Nanobody variants against a Cyanophyceae helix-turn-helix domain protein

The target is a helix-turn-helix domain protein from Cyanophyceae, possibly just one domain of it: MMSSVTDSNSSSIKQRFGKAVRRRRRELDLSQEYLAELAGLHRTYISNLERGMINPTLENMERLAQGLEISLTRLFVEYGVEGEDK

The starting nanobody, numbered sequentially rather than by an antibody scheme: QVQLVESGGGLVQAGASLRLSCAASGSIDDSAINIFGWYRQAPGKQRELVAAIIDQFGLANYADSVKGRFTISRDRAKNMVYLQMNSLKPEDTAVYYCNFLEFSDSGVRRSWGQGTQVTVSS

The predicted pose of the binder on its target:
Amino acid sequence: MMSSVTDSNSSSIKQRFGKAVRRRRRELDLSQEYLAELAGLHRTYISNLERGMINPTLENMERLAQGLEISLTRLFVEYGVEGEDK
Amino acid sequence: QVQLVESGGGLVQAGASLRLSCAASGSIDDSAINIFGWYRQAPGKQRELVAAIIDQFGLANYADSVKGRFTISRDRAKNMVYLQMNSLKPEDTAVYYCNFLEFSDSGVRRSWGQGTQVTVSS
């Protein structure tokens, strides 16, 4: 479990995006491996991205959104906000 | 502290068009993911997303009920966000709110406008 990030700008936004992807994936009951197949990415990429270790390109963000059957815009708006600033 | 002021609401007949404007002011972090949106709330209903645009990428998304009729757009030079509403229906009657959502490494910021009333008579 990663602690709250207060060090760099890219770390915190990477964690928020990774959590958004994980939340949507779990809502759809998809495995990381199946999402990777749908998005044309490797499963290890999905695993690392969900843990906030990847700064994804715009292209990879779009691939993930398509695999998750949601627009990138809605992924941010509906899944990128947790608890604090609804 | 982004401040949002909506305008352009009013009473129109079904089938008419209306353009809502949202003036944004204050400091926006250009390194963040910034999303401008329009929400609406009809009496007795929960506020719902109508349209949103990711400023950095120009990517827009719409509620199914408004697809093909509404268009969100962004004018960065004037710091304006617009909602062009065509073929208005009575069920579009609501208070429309401009929204700003900023995702950065320091957190998420959200700002709301005060709202503008749109009433579509049959």

All structures and binding outcomes here are computed predictions, not measurements.

1. The first variant is A52Y/D105Y/V108R. In CDR2, A52 grazes target T73. In CDR3, D105 hydrogen-bonds to the backbone of target N9, S12 and I13, while V108 rests against target R16 and D85. Carrying these changes, the binder is predicted to attach far less firmly, so the starting design remains the baseline. No reliable bound structure emerges. Crowding at 52 or loss of the aspartate's hydrogen bonds could be responsible, but the three changes cannot be separated.

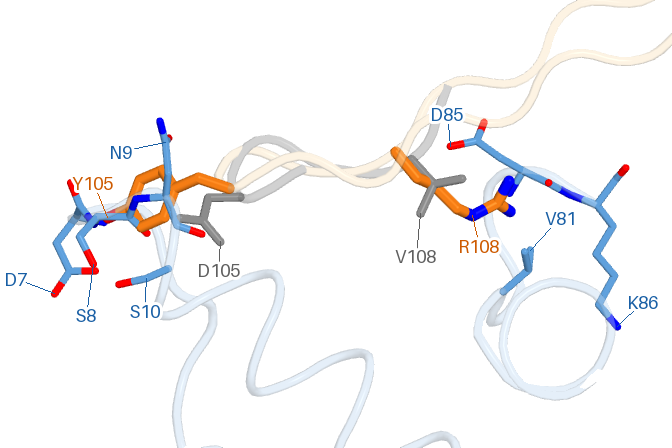
D105Y and V108R laid onto the earlier pose near target N9, S10, V81 and D85, with old side chains gray, new ones orange and target residues blue. Here and below, any dashes link polar atoms that lie close in one sampled model; the text follows the consensus of the predictions, so the two can differ.

2. F57L/D105R replaces a CDR2 ring lying against target L58 and M61, along with the aspartate that holds the target's backbone. The binder bearing this pair is expected to stick far worse than the baseline. Its placement is uncertain. Arginine cannot accept hydrogen bonds as aspartate does, and leucine offers less surface than phenylalanine, so either change may hurt.

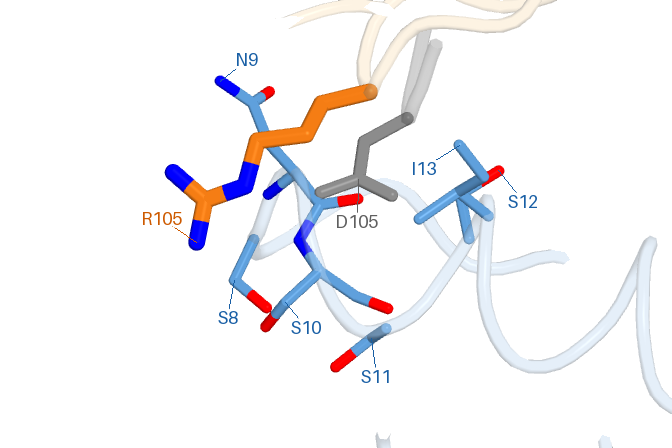
D105R laid onto the earlier pose beside target residues S8 through I13.

3. Next is N61D/F103P/V108I. N61 hydrogen-bonds to target S71 and R74, F103 sits against target F76, G80 and V81, and V108 meets target R16 and D85. Following these changes, the binder is predicted to bind far less tightly. There is no dependable complex to inspect. Proline is a reasonable suspect, since it removes an aromatic ring and restricts the CDR3 backbone, but it is not tested alone.

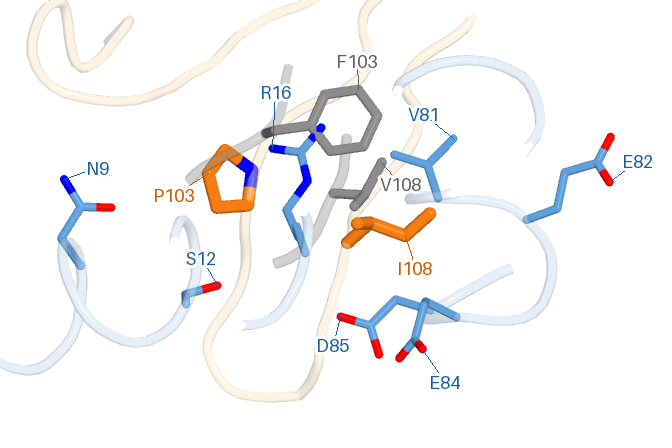
V108I and F103P with target N9, R16, V81 and D85.

4. N61T/D105E/S106Y alters N61, bonded to target S71 and R74, and D105, bonded to the target's backbone, plus S106, which has no lasting contact. Against the target, this form is computed to perform better and becomes the baseline. T61 keeps the hydrogen bond to target S71 and still leans on T73 and R74. E105 only brushes target S12 and I13, and Y106 finds no steady partner. Elsewhere, F103 gains target R16 and S104 pairs its backbone with that of target I13, although F57 loses target M61. CDR3 may be settling into a better fit, but no single change can take the credit.

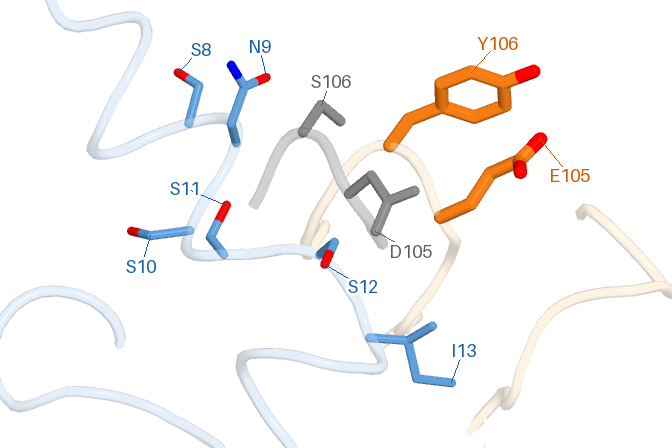
D105E and S106Y alongside target residues S8 through I13.

5. F57W changes a ring that now contacts only target L58. Versus the baseline, this variant is predicted to be the stronger binder, and it is carried forward. W57 reaches both L58 and M61 on the target. The larger indole probably covers these two nonpolar side chains, about a helical turn apart, more fully than phenylalanine does.

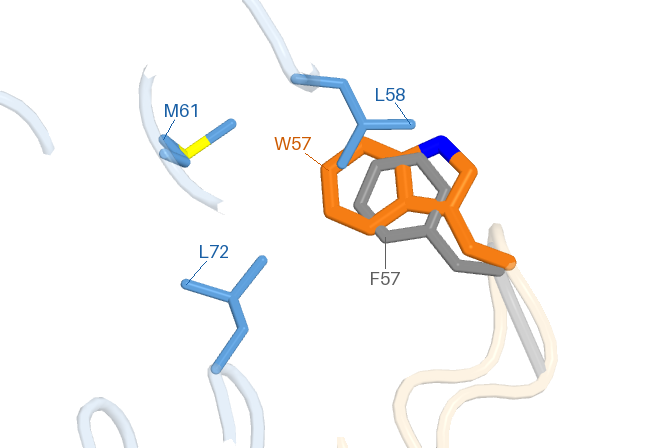
F57W with target L58, M61 and L72.

6. F103W makes the same substitution in CDR3, where F103 nestles among target I13, R16, F76, G80 and V81. Carrying F103W, the binder is expected to attach far less firmly. W103 gains target F17 and a hydrogen bond to the backbone of target F76, but gives up V81. I33 loses target I13, L101 loses target V81, and the S104 backbone switches from target I13 to R16. The extra bulk seems to win local contacts by unsettling its neighbours.

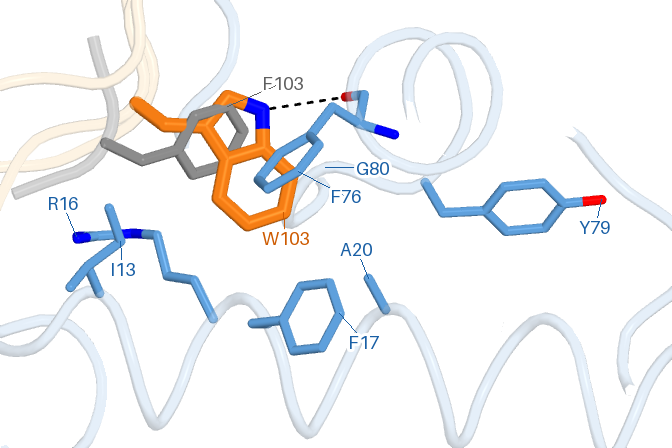
F103W among target I13, R16, F17, F76 and G80.

7. L59I changes a CDR2 residue whose backbone hydrogen-bonds to target T73. The binder bearing L59I is modelled to stick about as well as the baseline, which keeps its leucine. I59 makes the same bond, presumably because a main-chain interaction depends little on which of these isomers is present.

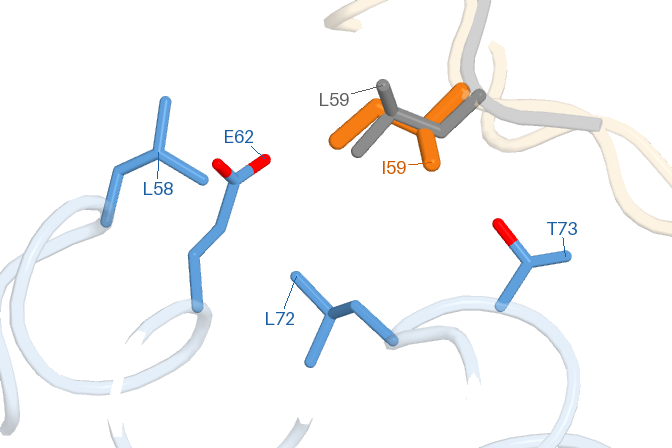
L59I near target L58, E62, L72 and T73.

8. V108A shortens a CDR3 side chain resting on target R16. Following V108A, the binder is predicted to bind less tightly. A108 still touches R16, so the partner is unchanged. A lone methyl group probably covers less of the arginine's aliphatic stem than valine does.

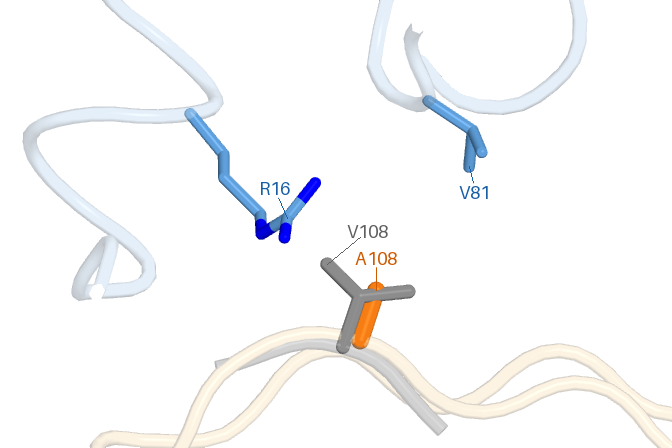
V108A with target R16 and V81.

9. R110E reverses the charge of a CDR3 residue that lightly touches target V77, V81 and K86. Against the target, the R110E form is computed to perform worse than the baseline. E110 holds no persistent contact. Losing those light touches may matter, as may repulsion from the target's acidic tail, which includes E82, E84 and D85.

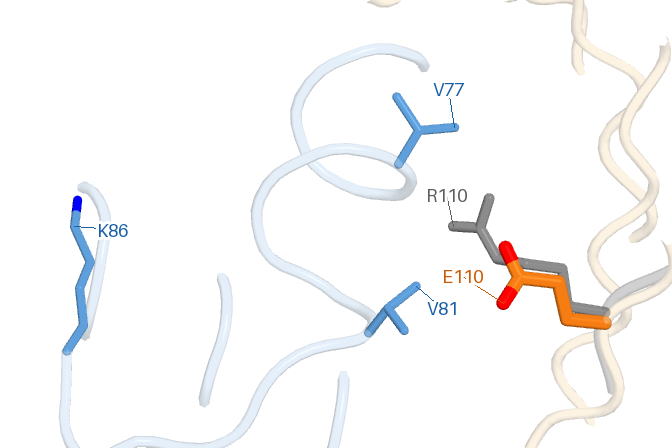
R110E with target V77, V81 and K86.

10. I35V/A60Q/V108E spans all three CDRs. I35 lies against target F76 and V77, A60 grazes target T73, and V108 rests on target R16. Versus the baseline, this variant is predicted to be much the weaker binder. It has no trustworthy bound position, so the cause stays open. Trimming I35 could loosen hydrophobic packing, and offering target R16 a glutamate evidently does not rescue the combination.

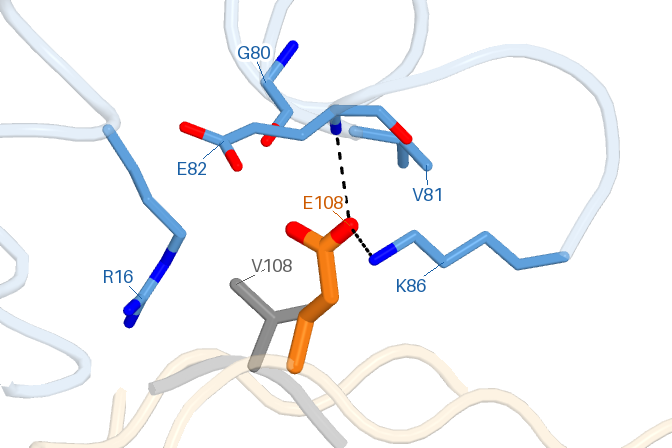
V108E near target R16, V81, E82 and K86.

11. L101I/R110K changes two CDR3 residues: L101 contacts target V77 and V81, and R110 skims those valines and target K86. Carrying both, the binder is expected to attach far less firmly. K110 forms a salt bridge with target D85, while I101 keeps only target V77. An exposed ion pair may be poor compensation for lost nonpolar packing, though removing the arginine could itself be costly.

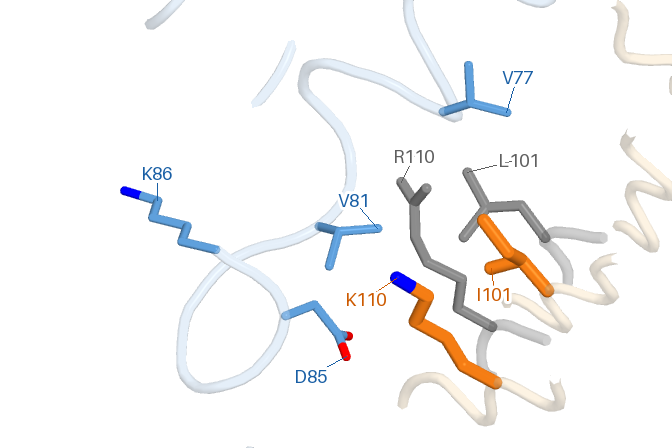
R110K and L101I with target V77, V81, D85 and K86.

12. L59I/V108A combines changes at the backbone link to target T73 and the contact with target R16. The binder bearing both is predicted to stick worse than the baseline. Both interactions persist. Given how each change behaves alone, the smaller side chain at 108 is the likely cause.

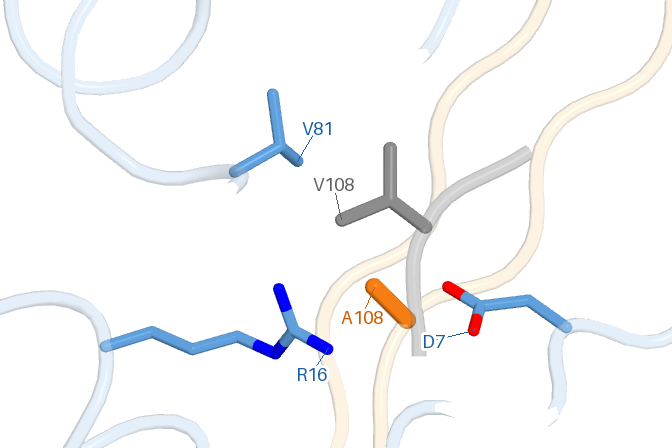
V108A with target D7, R16 and V81.

13. In A52V/L59I/F103P, the original A52 brushes target T73 and V77, L59 bonds to target T73, and F103 bridges target I13 and R16 to F76, G80 and V81. Following these changes, the binder is computed to bind far less tightly. No convincing complex results. Since L59I alone is neutral, suspicion falls on the lost ring at 103, the added bulk at 52, or both.

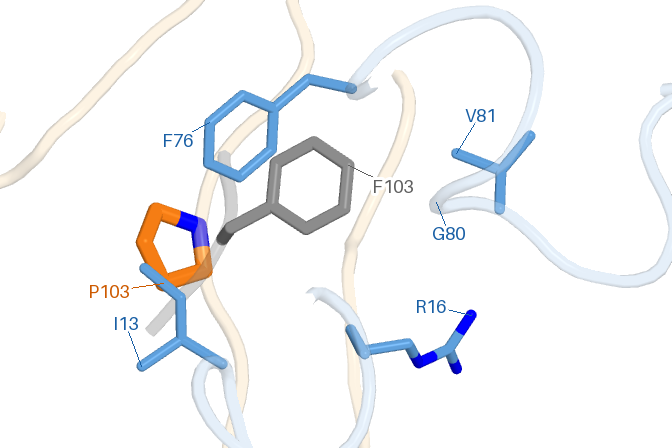
F103P laid onto the earlier pose among target I13, R16, F76, G80 and V81.

14. E102Q/V108A neutralizes a CDR3 glutamate with no stable target contact and shortens the valine on target R16. Against the target, this form is expected to perform worse than the baseline. Q102 also lacks a partner, and A108 stays on R16. The result resembles V108A alone, suggesting that the charge at 102 matters little.

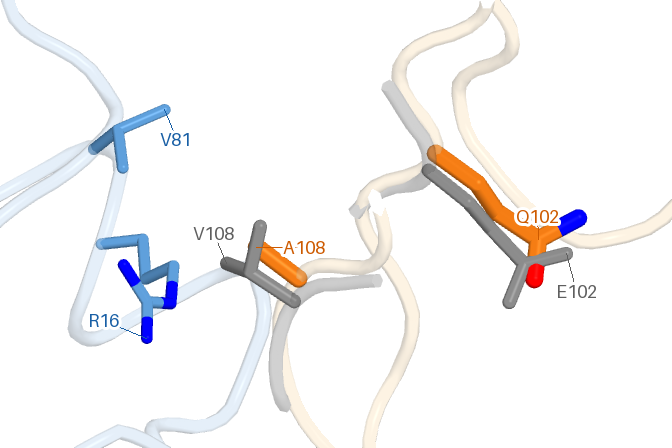
V108A and E102Q with target R16 and V81.

15. A60T/V108I enlarges A60, which just reaches target T73, and V108, which lies on target R16. Versus the baseline, this variant is predicted to be the stronger binder, and both changes are kept. T60 only skims target S71 and T73. I108 contacts target R16 and D85 and forms a backbone-to-backbone hydrogen bond with target N9. A benefit from more nonpolar bulk at 108 would fit the alanine results, with the other changes explaining variant 3, but A60T may contribute too.

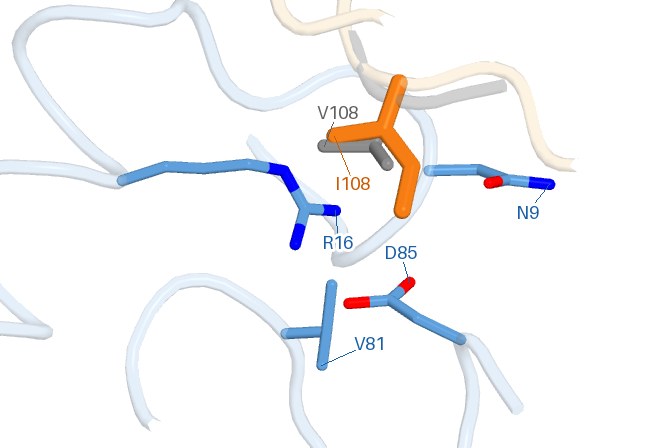
V108I with target N9, R16, V81 and D85.

16. A52L replaces a methyl group in light contact with target T73 and V77. Carrying A52L, the binder is predicted to attach far less firmly. No credible docking arrangement remains. There is probably little room between this position and the target helix, which also fits the variants containing tyrosine or valine here.

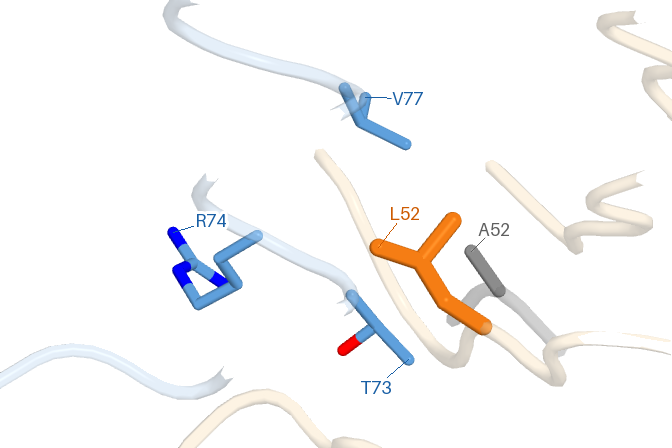
A52L with target T73, R74 and V77.

17. I35A/G107L/I108T changes I35, against target F76 and V77; G107, which skirts target N9 through S12; and I108, which engages target N9, R16 and D85. The binder bearing all three is modelled to stick far worse than the baseline. A35 merely grazes target V77. T108 and the L107 backbone hydrogen-bond to target R16, T108 meets target V81, and binder L49 picks up target R74, V77 and E78. However, I33 and S104 both lose target I13. The binder appears to shift, and its new contacts may not repay the lost hydrophobic packing.

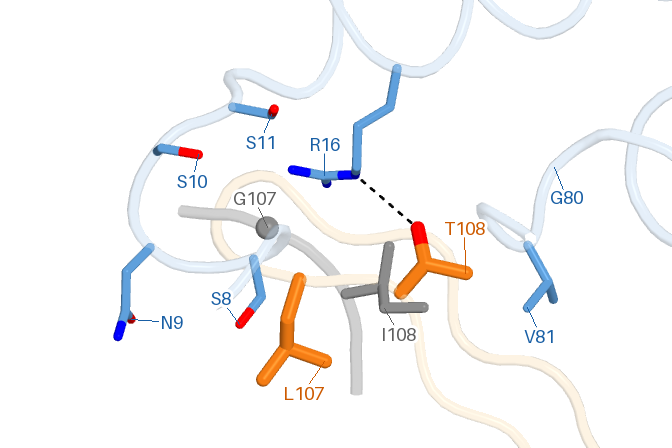
I108T and G107L near target N9, S10, R16 and V81.

18. L59I returns on the updated baseline, where the L59 backbone still bonds to target T73. Following L59I, the binder is expected to bind about as tightly, and the change is not kept. The bond survives, and I54 and W57 both gain contact with target L72. Those extra contacts bring no clear predicted benefit.

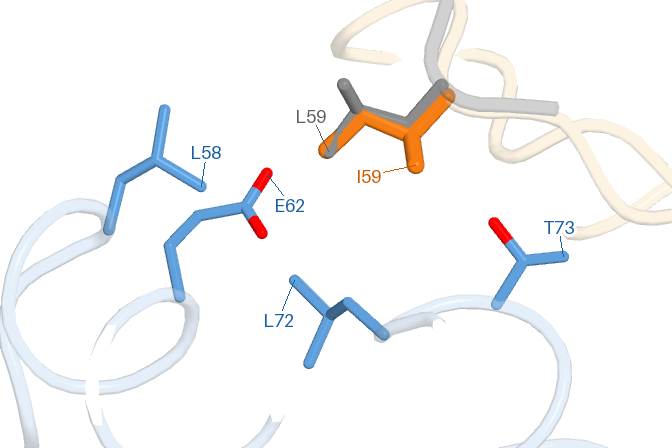
L59I beside target L58, E62, L72 and T73.

The best design overall is variant 15, which carries F57W/A60T/N61T/D105E/S106Y/V108I. It is predicted to bind far better than the starting nanobody, with a confidently modelled interface.

Its sequence: QVQLVESGGGLVQAGASLRLSCAASGSIDDSAINIFGWYRQAPGKQRELVAAIIDQWGLTTYADSVKGRFTISRDRAKNMVYLQMNSLKPEDTAVYYCNFLEFSEYGIRRSWGQGTQVTVSS

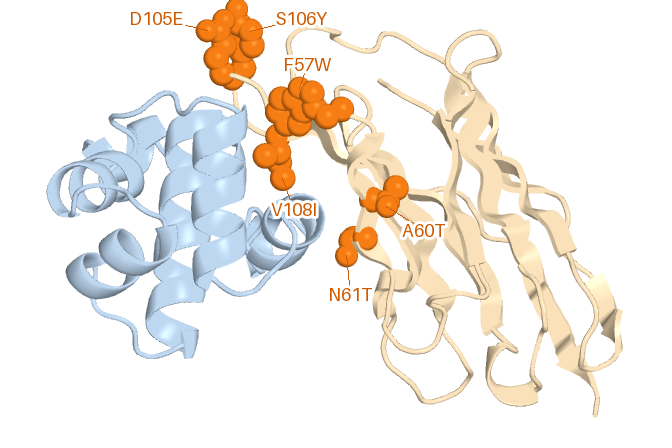
The whole final complex, with the target pale blue, the binder pale orange and side chains that differ from the start as orange spheres.

For this target, the predictions favor closely fitted hydrophobic side chains over target I13, F76, V77 and V81, supplied by binder I33, I35, I54, L101 and F103. Size has to match the site. Tryptophan suits binder position 57, where it spans target L58 and M61, but phenylalanine is preferred at 103 and alanine at 52. Position 108 appears to want a branched nonpolar residue against target R16, with isoleucine doing best when paired with T60.

Around that core, the favored design has a small polar side chain, T61, bonded to target S71. Its backbone also makes hydrogen bonds from L59, Y62, S104 and I108 to target T73, R74, I13 and N9, respectively. Leucine and isoleucine serve about equally at 59.

The predictions argue against enlarging 52 or 103, shrinking 108, or putting glutamate at 110. Proline at 103, smaller residues at 35, tyrosine or arginine at 105, charged or polar residues at 108, and L101I/R110K also look unfavorable, though that evidence comes only from combined changes. A new hydrogen bond or salt bridge is not favored when it comes with a loss of packing on the target's hydrophobic patch.